A glutamate projects from a loop of the target, an AsnC family transcriptional regulator from Rhodobacterales, into the heavy-chain loops of a designed antibody Fv. A helix lies on one side of it and a patch of strand residues on the other.

Target: MSTCLFIQIRCKPGTTYKVAEDIARREIHSEMYSTSGDYDLLMKLYVPSDEDVGKYVNDNLLVVKGIERSLTTMTYKVF

Starting Fv: VH: EVQLVESGGGLVQPGGSLRLSCAASGYRLETHSNNWVRQAPGKGLEWVGRIHLILGRIQYSGKFKGRFTISADTSKNTAYLQMNSLRAEDTAVYYCARNNTDPDSGGLVWGQGTLVTVSS VL: DIQMTQSPSSLSASVGDRVTITCRSSQSLNNPYGFTFLEWYQQKPGKAPKLLIYKVSNLQSGVPSRFSGSGSGTDFTLTISSLQPEDFATYYCFQYNSDSYTFGQGTKVEIK

Predicted structure:
């Protein structure tokens, strides 16, 4: 029914809180965390299994203002 | 264009049951929160509950726990409100409403409502 | 559930008056991420509610600048700086910072 993804998000300087706020209001994520390192946010989300993952992420997440880049990690099997 | 159309309202006896439908178009129902909100004649707005299918979230106002059940059918892109053990105080216009995901806006995207009248 | 209490329940005012409506929550409206999703709606008889203010103080597109919102924590305010004939309506605050959402009981603004 759905595909689980993990996405790391790099935000433009000074925009991380605003990006997180917009993601939270949209209910895009099931879990979301601020992180250190090259990325600012790590999130878990679900995509309808009959959707193109790339298109879904572009249309629903990457339209959020302040996102500089993202890294999507596909999942296959839950242990 | 996002549209929400409620149906299934009408007259029902106390103790009876009724199922309301919210037909959604312009978006995939399972990817958003879909809310039920009611308003009794001359009274204020009251949130009933919501469903977000893909996140597995179903939540109710504590006032309606046990009598009302929210569900959805992705094949029909439709949400439902099952109301049981109805009472006169449940007489209201029932709205379906989706959480707005526009980054430069907030609030809910509302349907036009359907009237439920509970009287003996 | 978070309780939302508006004051006053009703008021009478004249065109041109400054109107202030308050909304108090039973607990702080900061969600776990520190955001505050508090909104103000206007409703006229027989119509669905119309959004005026979102995220405490942001004016919705198409809403006149005489409307403003402020507040934090548990205390929030809607202000109409110069009341117009079309502003006679009922106003609701709305929160969605937790699993359960809540409307205030409403404030009816009537012509004096």
């Amino acid at each position: 029914m759905s595909t689980c993804l993990f996405i790391q998000i790099r935000c433009k300087p000074g925009t991380t809180y605003k990006v997180a706020e917009d993601i939270a209001r949209r209910e895009i994520h099931s879990e979301m965390y601020s992180t250190s390192g090259d990325y600012d946010l790590l999130m878990k989300l679900y995509v309808p299994s009959d959707e193109d993952v790339g298109k879904y992420v572009n249309d629903n997440l990457l339209v959020v203002k302040g996102i500089e880049r993202s890294l999507t990690t596909m999942t296959y099997k839950v242990f | 264009e996002v549209q929400l159309v409620e149906s299934g309202g009408g007259l029902v006896q106390p103790g009876g049951s009724l199922r309301l439908s919210c037909a959604a178009s312009g978006y995939r129902l399972e990817t958003h929160s879909n809310n039920w909100v009611r308003q009794a004649p001359g009274k204020g707005l009251e949130w009933v509950g919501r469903i977000h299918l893909i996140l597995g979230r179903i939540q109710y106002s504590g006032k309606f726990k046990g009598r009302f059940t929210i569900s959805a059918d992705t094949s029909k892109n439709t949400a439902y409100l099952q109301m049981n053990s109805l009472r006169a105080e449940d007489t209201a216009v029932y709205y379906c409403a989706r959480n707005n995901t526009d980054p430069d806006s907030g609030g809910l995207v509302w349907g036009q409502g359907t009237l439920v009248t509970v009287s003996s | 559930d978070i309780q939302m209490t508006q004051s006053p329940s009703s008021l009478s005012a004249s065109v041109g008056d400054r109107v202030t409506i308050t909304c108090r929550s039973s607990q702080s409206l900061n969600n776990p991420y520190g955001f505050t999703f508090l909104e103000w709606y206007q409703q006229k008889p027989g119509k669905a509610p119309k959004l005026l203010i979102y995220k405490v103080s942001n004016l919705q597109s198409g809403v006149p600048s005489r409307f403003s919102g402020s507040g934090s924590g548990t205390d929030f305010t809607l202000t109409i700086s110069s009341l117009q004939p079309e502003d006679f309506a009922t106003y609701y605050c709305f929160q969605y910072n937790s699993d359960s959402y809540t409307f205030g009981q409403g404030t009816k603004v009537e012509i004096k």

All structures and outcomes described here come from computation, and none from experiment. Binder residues are marked VH or VL and numbered sequentially along each chain. Each variant is built on the running best, initially the starting Fv.

## VH S33T

VH S33, in CDR-H1, hydrogen bonds to that glutamate, target E27. Given S33T, the variant is expected to fall short of the running best in binding the target. Threonine keeps the bond, so its added methyl group may be a poor fit.

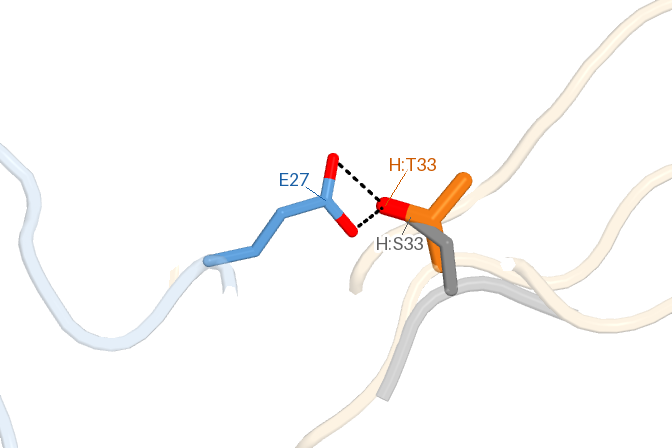
VH S33T beside target E27, with the old side chain gray, the new one orange and the target blue. Throughout, dashed lines are the polar contacts of just the one model drawn; the text counts only contacts that most of the models share.

## VH S33F + R50S

VH S33 and VH R50 both engage target E27, the arginine through a salt bridge from CDR-H2. In the prediction, S33F + R50S renders the binder far less sticky toward the target. No reliable pose emerges. Depriving a carboxylate of polar partners is probably costly, though the substitutions cannot be judged separately.

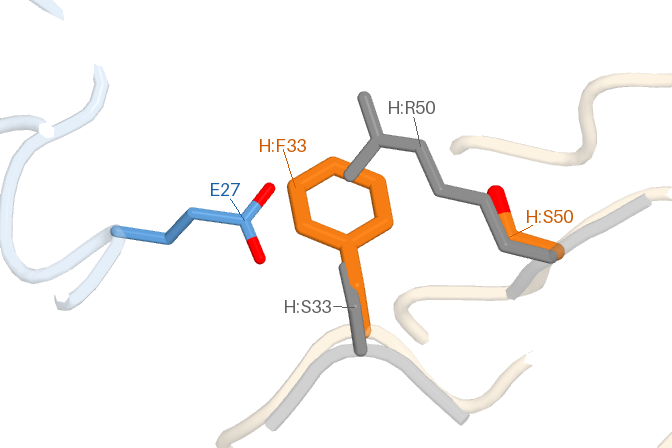
VH S33F + R50S near target E27, superimposed on the earlier pose.

## VH I54F

VH I54, in CDR-H2, rests against target strand residues S2, Y46, V47 and P48. With I54F introduced, predicted affinity falls sharply. The variant cannot be placed with confidence, perhaps because the rigid ring is too large for this patch.

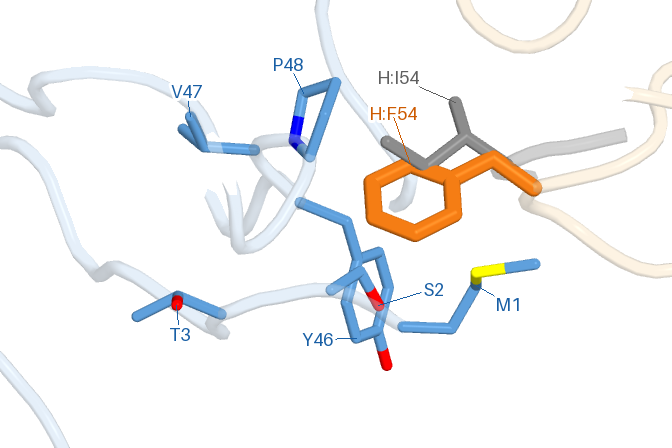
VH I54F overlaid on the earlier pose, with target S2, Y46, V47 and P48.

## VH D102E

VH D102, in CDR-H3, makes a backbone hydrogen bond to target R25. Incorporating D102E is predicted to boost affinity, and the substitution is carried forward. The longer glutamate keeps the same charge and the same bond, so the contacts do not explain the gain.

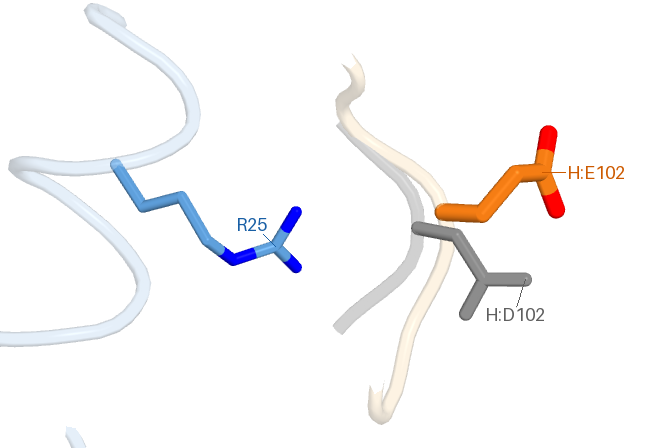
VH D102E beside target R25.

## VH H52K

VH H52, in CDR-H2, lies against target E27. Under H52K, computed affinity moves steeply downward, and no dependable pose is found. Although lysine offers a complementary charge, the compact ring may matter more where VH R50 and R57 already supply positive charge.

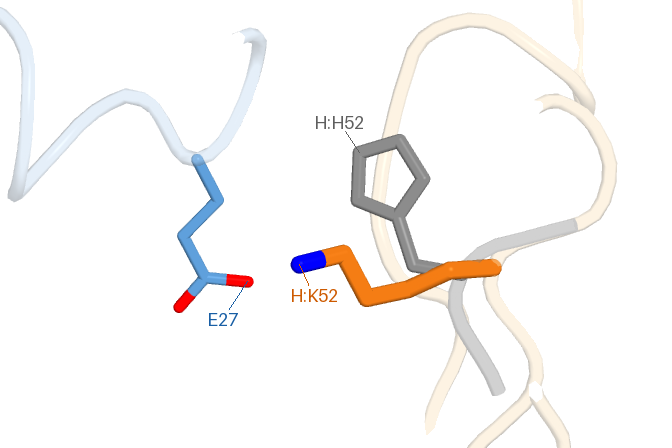
VH H52K beside target E27.

## VH L55I + VL Y33G

VH L55, in CDR-H2, contacts target E27, H29 and S30, while VL Y33, in CDR-L1, contacts target Y17. If L55I + Y33G is made, the binder is expected to bind much worse. Both new residues only graze the target, the pose shifts, and VH R57 loses its salt bridge to target E27. Altered branching, the missing ring or both may loosen the fit.

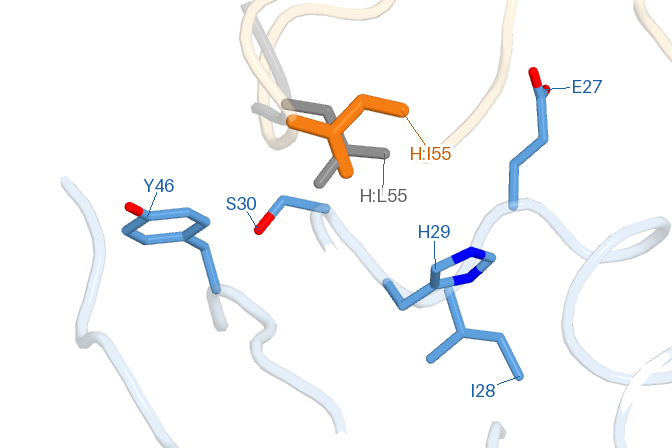
VH L55I with target E27, I28, H29, S30 and Y46.

## VL Y33F + N58S

VL Y33 leans on target Y17, whereas VL N58, in CDR-L2, has no persistent target contact. Given Y33F + N58S, the variant is expected to surpass the running best in binding, and both substitutions are kept. VL F33 makes a backbone hydrogen bond to target Y17, VH N99 bonds to the backbone of target R26, and VL Y96 meets target R25. Keeping the ring without its hydroxyl may let the loops settle, but neither substitution is tested alone.

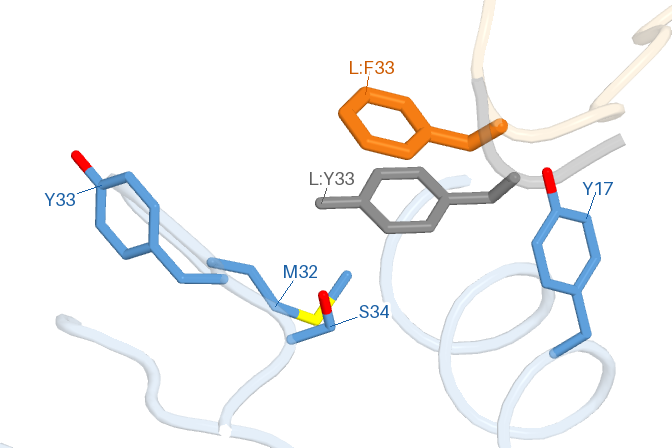
VL Y33F with the target's Y17, M32, Y33 and S34.

## VH P103Y + VL F37Y

VH P103, in CDR-H3, brushes target R26, and VL F37, in CDR-L1, covers target helix residues E21, A24 and R25. As modelled, P103Y + F37Y makes the binder hold the target less firmly. VH Y103 reaches target D22 and VL Y37 hydrogen bonds to target E21. However, CDR-H3 bonds to target R26 and the VH R57 salt bridge disappear, and VL K55 nears the like-charged target R25. These costs plausibly outweigh the new contacts.

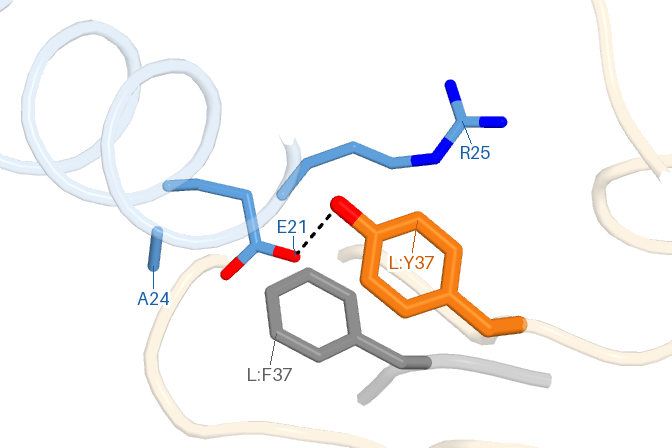
VL F37Y with target E21, A24 and R25.

## VH R28H + VL G34V

VH R28, in CDR-H1, lies on target P48 and forms salt bridges with target D50 and E51. VL G34, in CDR-L1, makes a backbone hydrogen bond to target Y17. With R28H + G34V introduced, predicted affinity falls. Histidine replaces the salt bridges with hydrogen bonds, valine makes no lasting contact, and CDR-H2 packing thins. Weaker charge pairing or the loss of glycine's flexibility could be responsible.

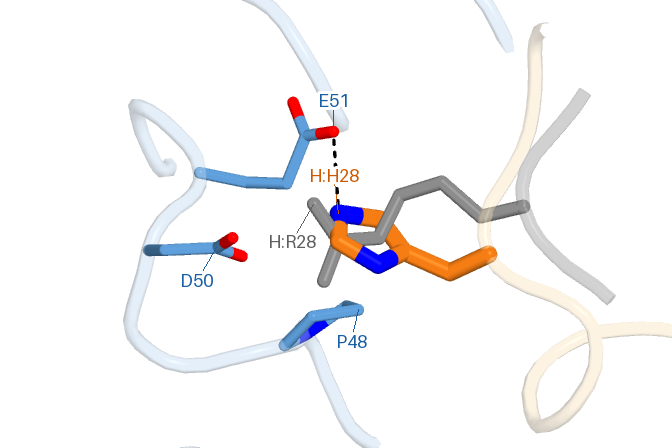
VH R28H with target P48, D50 and E51.

## VH P103G + S105G

In CDR-H3, VH P103 scarcely reaches target R26, and VH S105 makes a backbone hydrogen bond to target R25. Incorporating P103G + S105G is predicted to raise affinity, and this variant becomes the running best. VH G103 now bonds through its backbone to target R25 and R26, and VH G105 keeps the serine's bond. VL F33 loses its bond to target Y17, and VL Y96 leaves target R25. Together, the glycines probably let the main chain follow the end of the helix more closely.

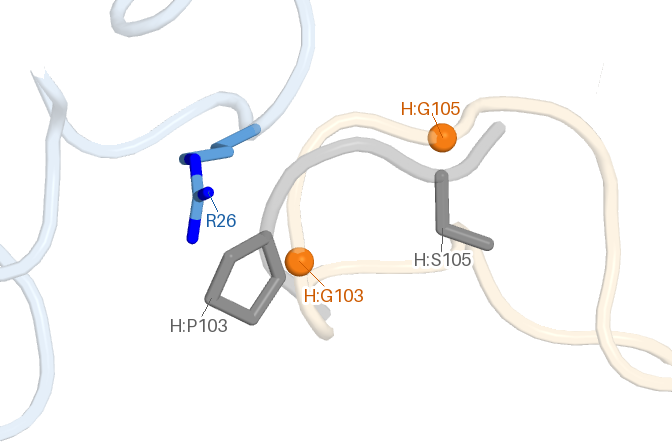
VH P103G + S105G beside target R26.

## VH I54Y + VL G34V

VH I54 occupies the strand patch, and the VL G34 backbone bonds to target Y17. Under I54Y + G34V, modelled affinity drops steeply. Tyrosine touches the same residues as isoleucine, but valine again disengages. Elsewhere, contacts rearrange around target R25 and E27, and VH H52 loses its packing. The result fits a poor tolerance of rings at VH 54, a need for glycine at VL 34, or both.

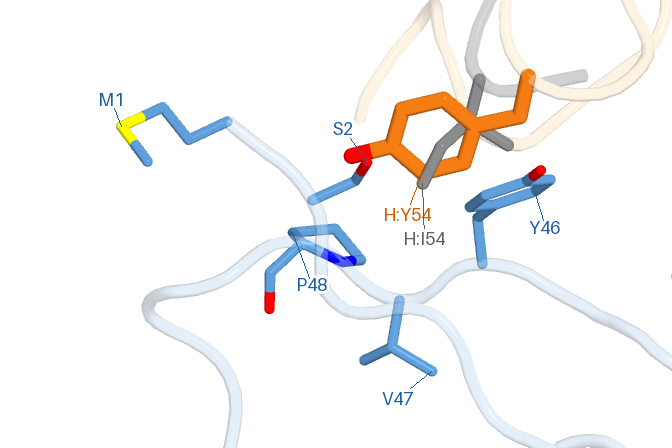
VH I54Y with target M1, S2, Y46, V47 and P48.

## VH R50N

VH R50 forms a salt bridge with target E27. If R50N is made, the binder is predicted to bind worse. Asparagine has no stable target contact, VH H52 parts from target E27, and VH L55 parts from target H29. The long, charged arginine apparently also helps hold its neighbours against the target.

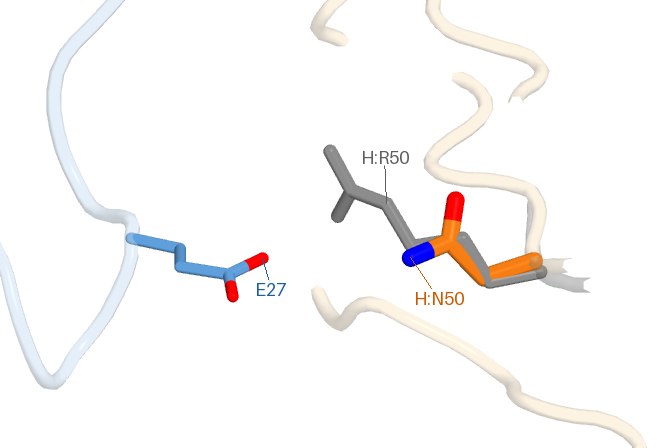
VH R50N beside target E27.

## VH S33W

In the running best, VH S33 only skims target E27. Given S33W, the variant is expected to bind less well. Tryptophan makes no closer contact there. New packing appears elsewhere, but VH H52 leaves target E27 and VH R28 loses its salt bridge to target E51, suggesting that the bulk displaces nearby loops.

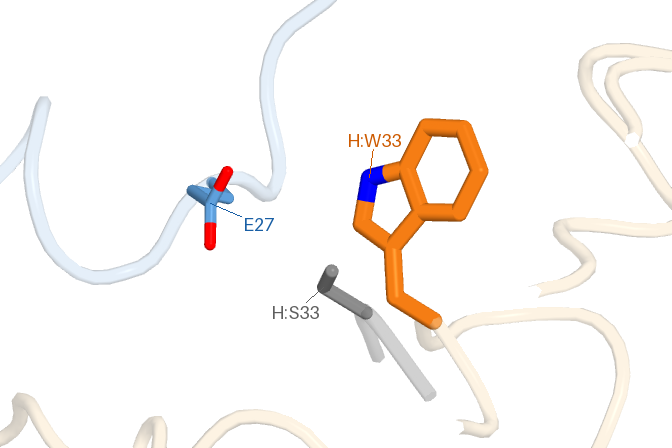
VH S33W beside target E27.

## VH S33N + D104R

VH S33 lightly touches target E27, while VH D104, in CDR-H3, forms a salt bridge with target K65 and sits near the like-charged target D22. In the model, S33N + D104R weakens the binder's hold. Asparagine hydrogen bonds to target E27, but the VH H52 packing and VH R57 salt bridge there are lost. Arginine makes a backbone bond to target R25 while placing positive charge beside target K65. Either that repulsion or the disturbance at E27 could account for the decline.

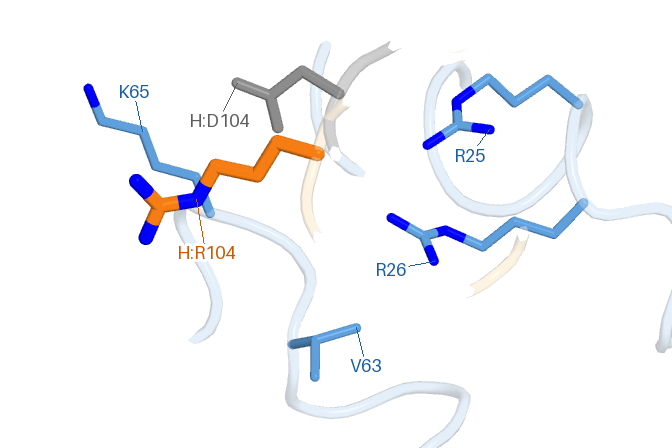
VH D104R with target R25, R26, V63 and K65.

## VH T31I + L55Y

VH T31, in CDR-H1, contacts target P48 and Y56, and VH L55 contacts target H29 and S30. With T31I + L55Y introduced, computed affinity falls greatly. Isoleucine keeps the same partners, and tyrosine adds hydrogen bonds to the backbones of target I28 and Y46. VH R57 loses its salt bridge to target E27, which may contribute, although the contacts do not fully explain so large a drop.

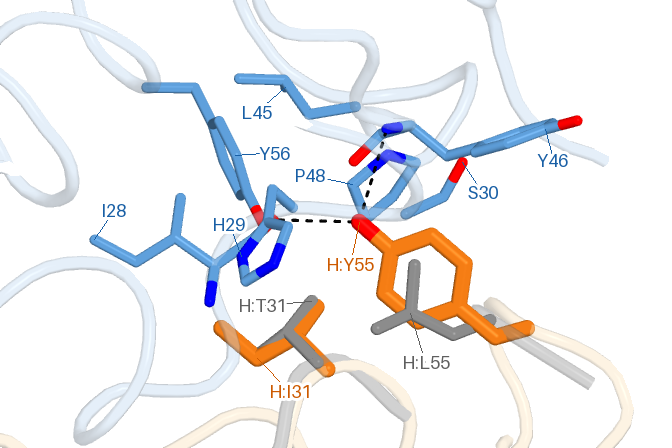
VH T31I + L55Y with target I28, H29, S30, Y46, P48 and Y56.

## What the predictions favor

The overall best design carries VH D102E + P103G + S105G and VL Y33F + N58S. It is predicted to bind far better than the starting Fv, with a confidently modelled interface.

Final Fv: VH: EVQLVESGGGLVQPGGSLRLSCAASGYRLETHSNNWVRQAPGKGLEWVGRIHLILGRIQYSGKFKGRFTISADTSKNTAYLQMNSLRAEDTAVYYCARNNTEGDGGGLVWGQGTLVTVSS VL: DIQMTQSPSSLSASVGDRVTITCRSSQSLNNPFGFTFLEWYQQKPGKAPKLLIYKVSSLQSGVPSRFSGSGSGTDFTLTISSLQPEDFATYYCFQYNSDSYTFGQGTKVEIK

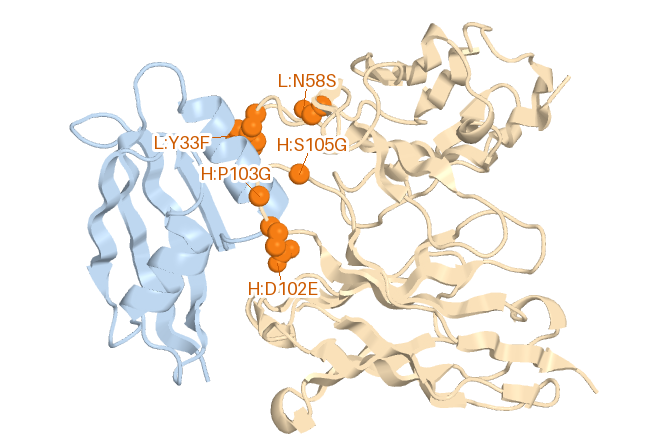
The final complex, with the target pale blue, the binder pale orange and side chains that differ from the start as orange spheres.

The predictions favor surrounding target E27 with arginines at VH 50 and 57, histidine at VH 52 and a small serine at VH 33. Further charge pairs join VH R28 to target D50 and E51, VH D104 to target K65, and VL K55 to target E21. Aliphatic VH I54 and L55 suit the strand patch and its edge, while VL F35 and F37 cover the helix, with VL G34 bonded to target Y17. Target R25 and R26 are best met by the backbone of a glycine-rich CDR-H3.

The predictions disfavor larger residues at VH 33, rings at VH 54, lysine at VH 52, and variants that gain hydrogen bonds or packing at the expense of existing salt bridges, especially those to target E27.